Designing a minibinder against a DUF309 protein from Deinococcus

The target is a DUF309 domain-containing protein from Deinococcus, and the sequence used may represent one domain of it. Its site is mostly helical, combining aromatic and aliphatic side chains with acidic and basic ones. The binder has 68 residues. All structures and effects on binding described here come from prediction, and none from laboratory measurement.

Target sequence: MFTAADQQAFEEGVRLFDVGQWWEAHEAWEGPWLTAQGPDRAFLQALILLAAALHRRWHYGSLTHRNFHKAVKYLDTLPDEYGGVQLAHLRAAVWDALHTPDVFPRIPRQP

Starting design: MTPSERRVRRKKRTLRELIRRHGPREGLRLAFRLLIIGPDEQETDEEDDAIDAAIDAARLAALAAEAQ

This is the structural model for those sequences.
């Protein structure tokens, strides 16, 4: 899927997302996003938009969830599992976290 | 020109200016942040698709230029 450097950046974004540093997670994923093609681009774009949705909700008080809805358009082009991530579970966990304060979703990885 | 067309035109101009000012990699990173992540709440899906396509085209052009 990714080069070694892009895999490192992806994993750093996952670590940051899992500790609620959503703005930093999206920044980590921007590098791999820049060079990604096809479903890898859709995957990273969706992750970035999900993180951005959480960031805008809880740091700027956004209630439209526009970035979540944008992410869904890309998720709909991907299987329920992609890149070692359970995308269907992630989508549901992020939607719940957008509506529930102090919930910090984790990226659901394949064992 | 409709308000939707004006918004798209403005965002495309912003994309070009970010690339001119910051170079393609940083300009694209800022454009994604400013034009995709934080868009006007009035944005339609058609407007969003047009801006994503413009960013993707600029991204592919930057990658092609680096390969030379």
């Amino acid at each position: 899927m990714f080069t070694a450097a892009d895999q490192q950046a992806f994993e750093e974004g996952v670590r940051l997302f899992d500790v609620g540093q959503w703005w930093e997670a999206h920044e980590a994923w921007e590098g791999p996003w820049l060079t990604a093609q096809g479903p890898d681009r859709a995957f990273l774009q969706a992750l970035i938009l999900l993180a951005a949705a959480l960031h805008r909700r809880w740091h700027y008080g956004s209630l439209t969830h526009r970035n979540f809805h944008k992410a869904v358009k890309y998720l709909d082009t991907l299987p329920d599992e992609y890149g070692g991530v359970q995308l269907a579970h992630l989508r549901a966990a992020v939607w719940d976290a957008l509506h529930t304060p102090d919930v910090f979703p984790r990226i659901p990885r394949q064992p | 020109m409709t308000p939707s067309e004006r918004r798209v035109r403005r965002k495309k101009r912003t994309l070009r200016e970010l690339i001119r000012r910051h170079g393609p990699r940083e300009g694209l990173r800022l454009a994604f942040r400013l034009l995709i992540i934080g868009p006007d709440e009035q944005e339609t899906d058609e407007e969003d698709d047009a801006i994503d396509a413009a960013i993707d085209a600029a991204r592919l052009a930057a990658l092609a230029a680096e390969a030379q």

The binder's second and third helices, with the loop between them, cover a nonpolar patch around target W33, L34 and I48. Binder arginines meet target E27 and E30, while binder acids face target R41, R66, K70 and K73. Each candidate is made from, and compared with, the best design so far, and every swap is in the binder.

1. R59A removes a third-helix arginine that hydrogen-bonds to the backbone of target L34 and A36 and lies against L34 and R41. The candidate ranks worse. Alanine only grazes the target, and binder D52 loses its bonds to target R41 and Q45, suggesting that the arginine also steadies its helix on the site.

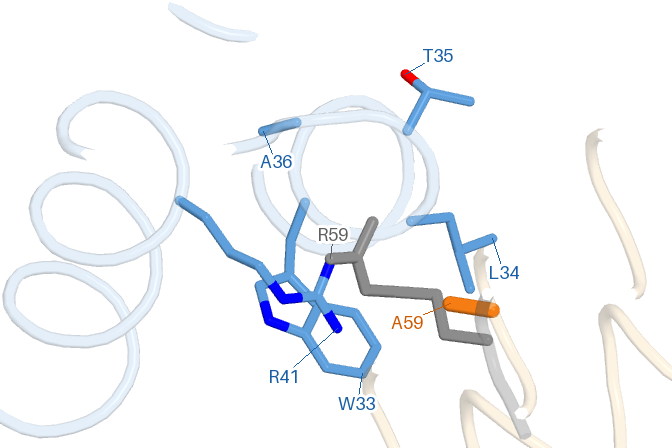
R59A near target L34, A36 and R41, with the old side chain in gray, the new one in orange and target residues in blue. Dashes in these pictures mark polar contacts in a single prediction; only those that persist from model to model count as bonds in the text.

2. R25M, R29H, R33I and I37R alter the second helix, where R25 touches target L34, R29 pairs with E30, R33 with E27 and E30, and I37 contacts H26, A52 and N67. The set is predicted to be very damaging. No reliable binding arrangement emerges, and no single swap can be blamed.

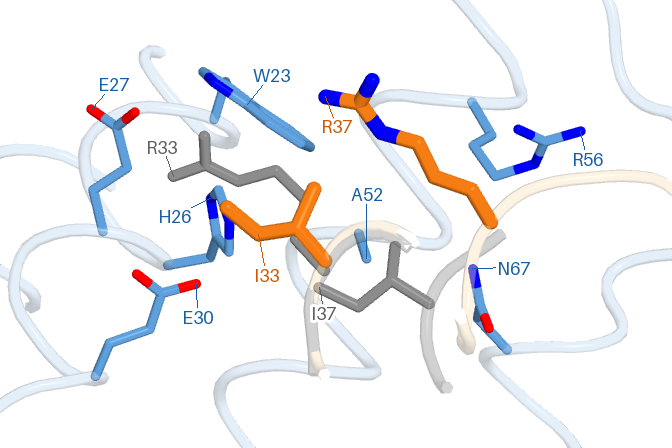
I37R and R33I, overlaid on the earlier pose, near target H26, E27, E30 and A52.

3. L28Y, E41D, D49A and R59A replace residues that contact, respectively, target L34, T64, K73 and the stretch around A36. The candidate ranks far worse and cannot be placed with confidence. R59A alone cost less, so the other swaps probably add to the harm.

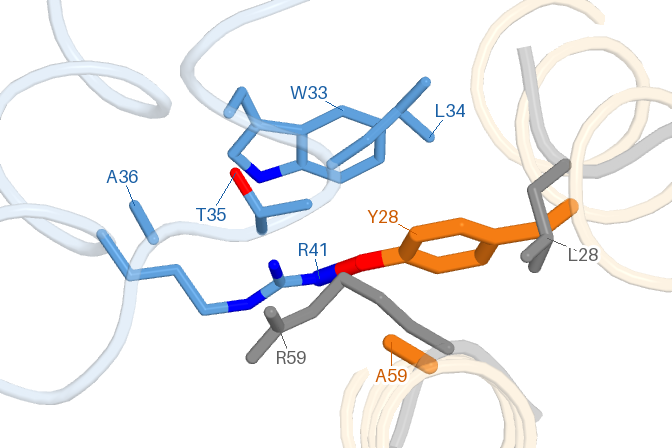
R59A and L28Y near target W33, L34 and A36.

4. R29N, D45W, D48Q and D52Q remove charges that pair, respectively, with target E30, R66, K70 and K73, and R41. The modelled interface deteriorates. The new tryptophan rests on target K70 and K73, and binder Q52 retains hydrogen bonds to target Q45 and Y74, but these apparently cannot offset the lost salt bridges.

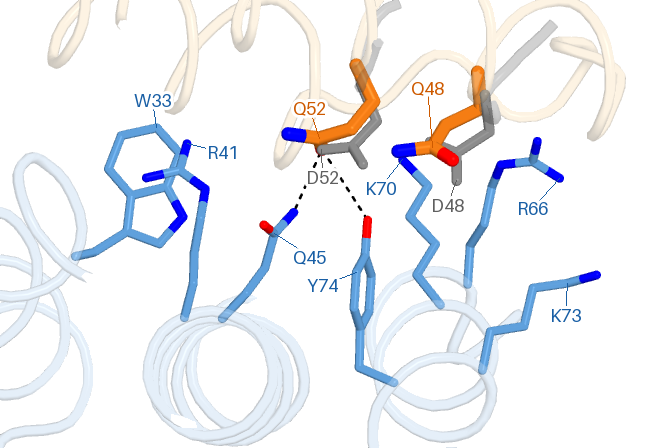
D52Q and D48Q near target R41, Q45, K70 and Y74.

5. R25Y and R33L replace the arginines that lie on target L34 and pair with target E27 and E30. The combination is predicted to be tolerated, without gain. Tyrosine still covers L34, leucine reaches target W23, and binder D45 gains a salt bridge to target K73. The charge pairs at position 33 seem replaceable.

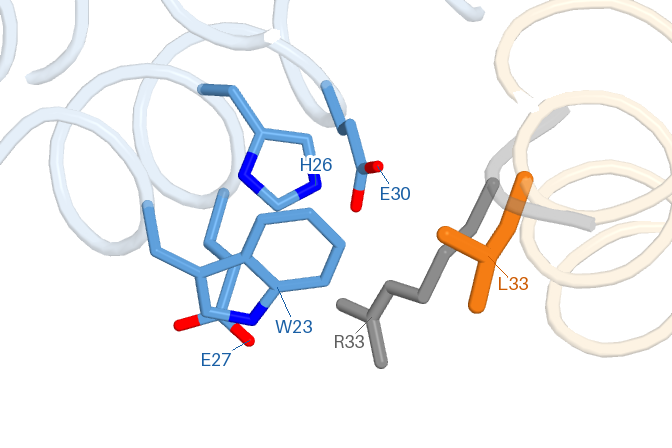
R33L near target W23, E27 and E30.

6. T44D changes a loop residue that brushes target R66, and D48L replaces a third-helix aspartate paired with target K70 and K73. The candidate ranks better, and both swaps are carried forward. Binder D44 has no lasting contact, and I37 loses its backbone bond to target N67, while L48 lies against both lysines. Their long hydrocarbon stems plausibly suit leucine, although neither swap is tested alone.

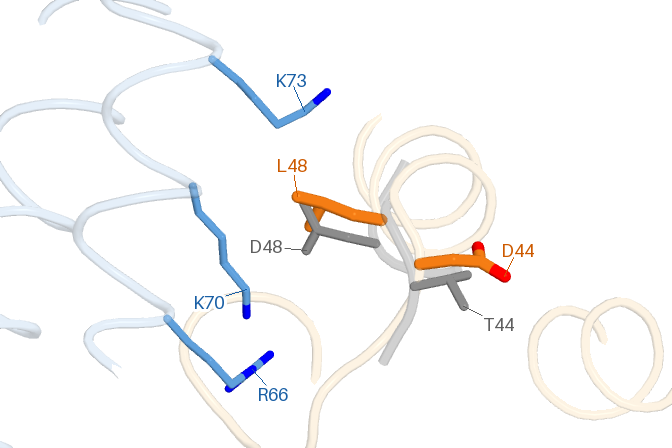
D48L and T44D near target R66, K70 and K73.

7. I55K puts a charge in place of the third-helix isoleucine resting on target W33. It is predicted to be severely damaging, leaving no dependable pose. Lysine probably suits this nonpolar contact poorly, and it may also be repelled by target R41.

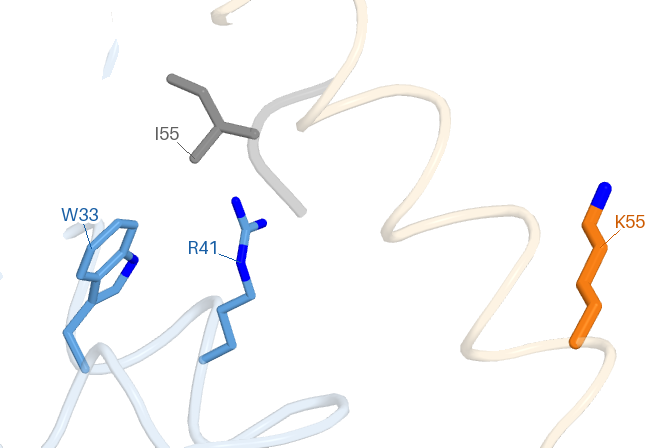
I55K, overlaid on the earlier pose, near target W33 and R41.

8. I37E replaces the isoleucine that touches target A52 from the end of the second helix. The ranking is essentially unchanged. Glutamate hydrogen-bonds to target H26 and the backbone bond to N67 returns, but the new charge sits close to target E30, so gains and costs may cancel.

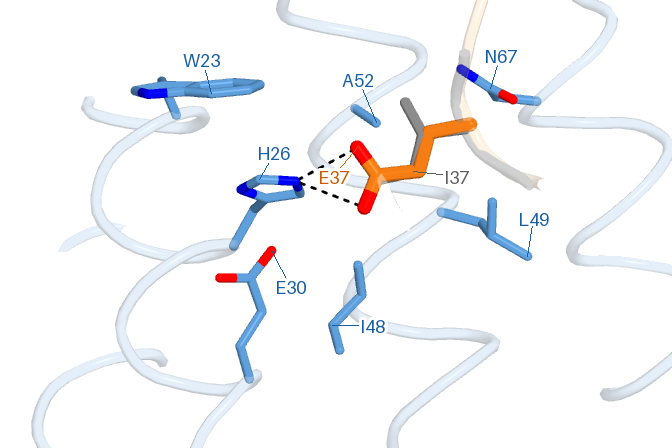
I37E near target H26, E30, A52 and N67.

9. R59F substitutes an aromatic ring for the arginine bonded to the backbone of target L34 and A36. The modelled interface deteriorates sharply. Phenylalanine lies against target T35, Q37 and R41 but cannot donate those hydrogen bonds, and binder L28, D52 and D56 all lose contacts. Bulk alone seems insufficient here.

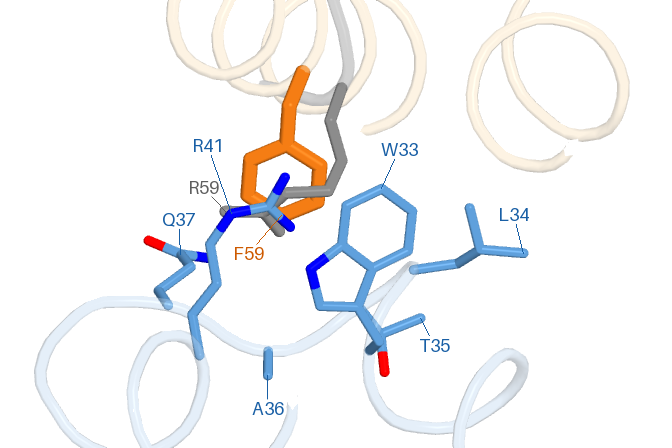
R59F near target L34, T35, A36, Q37 and R41.

10. I55L exchanges the isoleucine on target W33 for its isomer. The swap is predicted to be tolerated, with no advantage. Leucine covers the same tryptophan, suggesting that nonpolar character matters more than exact branching.

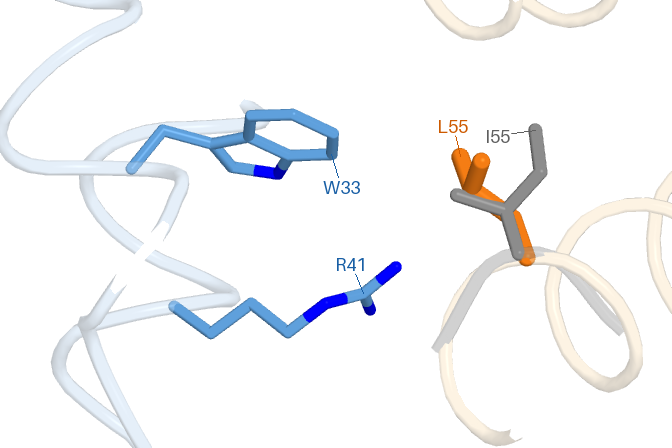
I55L beside target W33 and R41.

11. R33D reverses the charge of the residue paired with target E27 and E30. It is predicted to be advantageous and joins the best design so far. Aspartate hydrogen-bonds to target H26, and binder F32 now also touches target E30. The shorter side chain may let the helix settle more favorably, despite the like charge of E30 nearby.

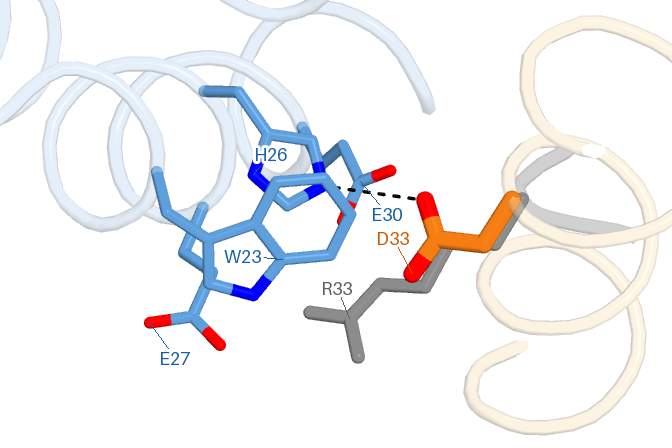
R33D near target H26, E27 and E30.

12. P39G replaces a loop proline that only skims target R66. The candidate ranks about level and is not kept. Glycine forms a backbone hydrogen bond to R66, but binder D40 loses its hold on target T64, apparently an even trade.

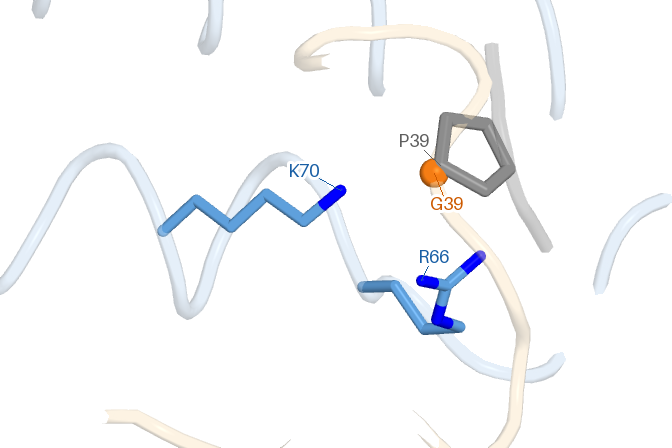
P39G near target R66 and K70.

13. T14I in the first helix, E26R in the second and D44T in the loop change residues with no stable target contact, and they come with P39G, beside target R66. The modelled interface improves, and all four are carried forward. Binder G39 makes the same trade as before, while R29 gains contacts with target L34 and the backbone of E27. Since P39G alone was neutral, the other swaps probably contribute indirectly; they still make no steady contact themselves.

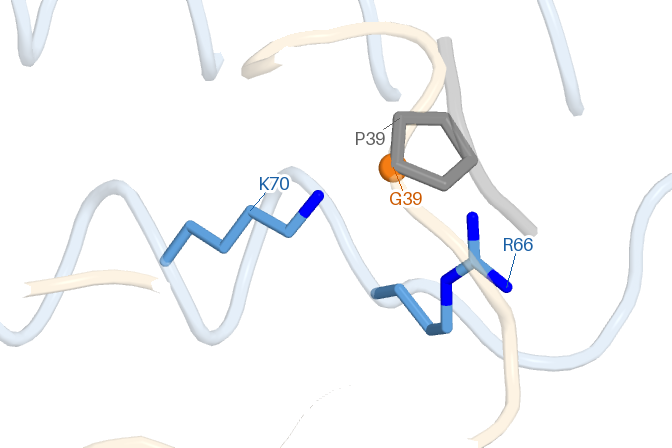
P39G shown with target R66 and K70.

14. L28I, G39N, D49Q and R59H alter residues that contact, respectively, target L34, R66, K73 and the backbone of W33, L34 and A36. The candidate ranks much worse. Histidine keeps the bonds to L34 and A36, and binder N39 bonds to target K70, but Q49 loses its partner and binder R25 and R29 leave target L34. The cause cannot be isolated, though keeping those backbone bonds does not rescue the set.

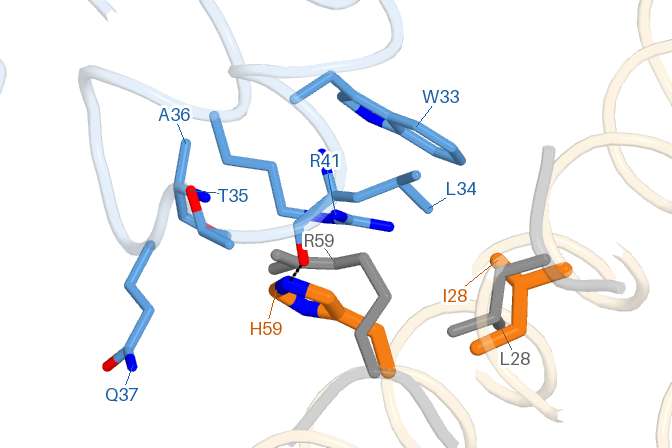
R59H and L28I near target W33, L34, A36 and R41.

15. F32W enlarges the second-helix ring lying among target E30, W33, Q45 and I48, while D49N neutralizes the partner of target K73. The pair is predicted to be damaging. The new tryptophan trades E30 and I48 for target L49, the asparagine has no steady contact, and binder D52 and R59 each lose a hydrogen bond. Crowding, the missing charge or both may be responsible.

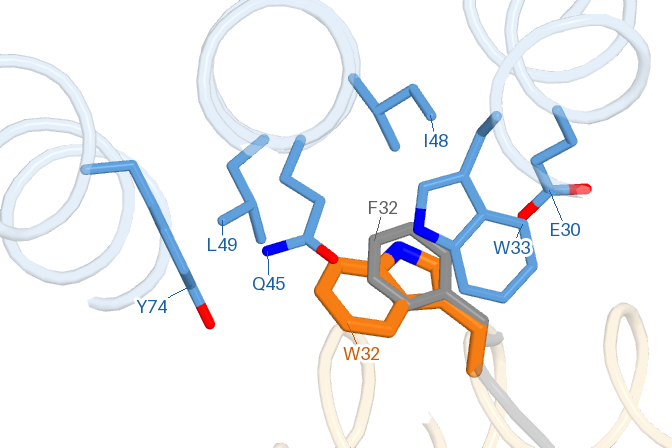
F32W near target W33, Q45, I48 and L49.

16. R25E reverses the charge of the arginine on target L34. The ranking hardly moves. Glutamate touches the same leucine, as tyrosine did, so this contact seems indifferent to charge.

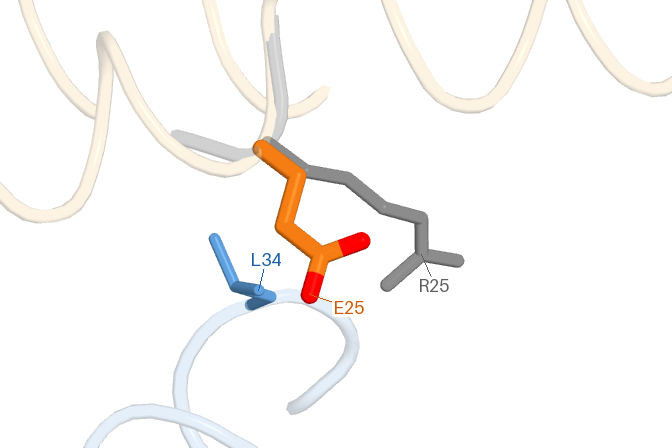
R25E beside target L34.

17. R59L places leucine where arginine bonds to the backbone of target W33, L34 and A36. The predicted damage is large. Leucine touches only L34, and binder D52 loses its salt bridge to target R41, as it did with alanine and phenylalanine. Arginine's reach and hydrogen-bond donors together appear to support the wider interface.

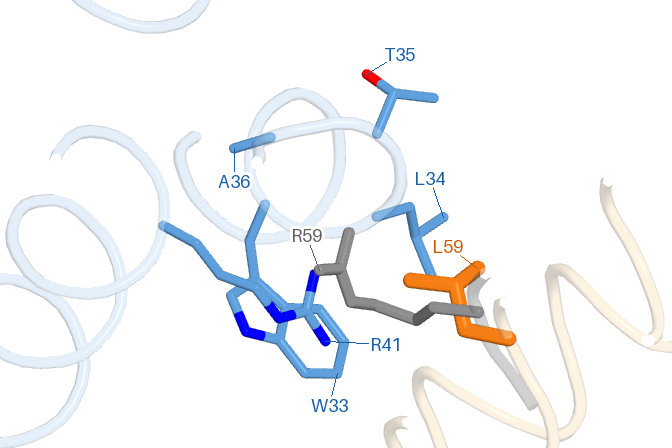
R59L near target W33, L34, A36 and R41.

18. E41L and D45I remove a loop glutamate paired with target R66 and a third-helix aspartate that grazes target K73. The candidate ranks far worse, with no credible docking. Stripping acids from beside this basic surface is a plausible cause, though the two effects cannot be separated.

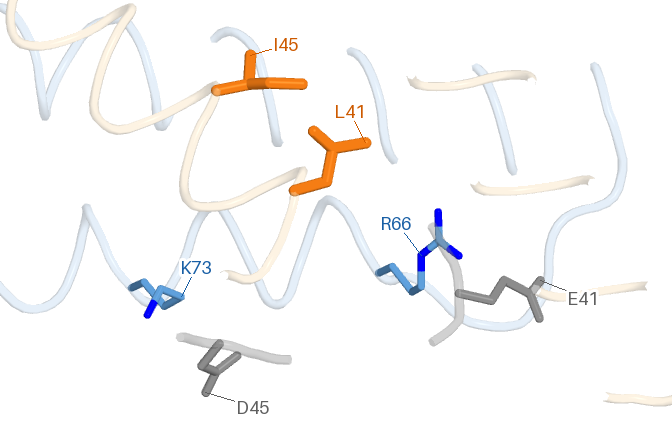
D45I and E41L, overlaid on the earlier pose, near target R66 and K73.

19. E41D shortens the glutamate paired with target R66. It is predicted to be tolerated, without improvement. Aspartate scarcely reaches the arginine, so this salt bridge seems dispensable, at least while the negative charge remains.

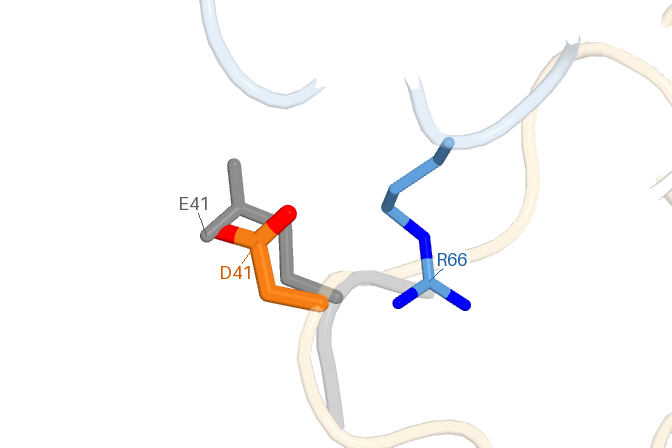
E41D beside target R66.

The best design overall is candidate 13, which differs from the start by T14I, E26R, R33D, P39G and D48L. It ranks far better than the starting design, and its interface is predicted with confidence.

Final design: MTPSERRVRRKKRILRELIRRHGPRRGLRLAFDLLIIGGDEQETDEELDAIDAAIDAARLAALAAEAQ

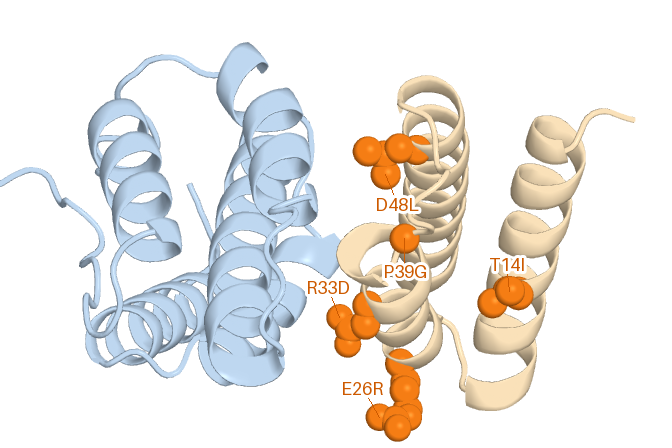
The final complex, with the target in pale blue, the binder in pale orange and side chains that differ from the start as orange spheres.

The predictions favor a binder that covers target W33 and L34 and engages the polar groups around them. Position 59 calls for arginine, bonded to the target backbone at W33, L34 and A36, and position 55 for isoleucine or leucine on W33. Binder L28 and F32 complete this patch, and D49, D52 and D56 pair with target K73 and R41; the support for keeping these is weaker, since they were changed only in combinations or, for D56, not at all. Aspartate is favored over arginine at 33, beside target H26, and leucine appears to suit 48, against target K70 and K73. Positions 25 and 37 allow some variation, and 41 accepts either acid. The predictions argue against nonpolar replacements at 59, lysine at 55, and removing several acids at once opposite the target's basic residues.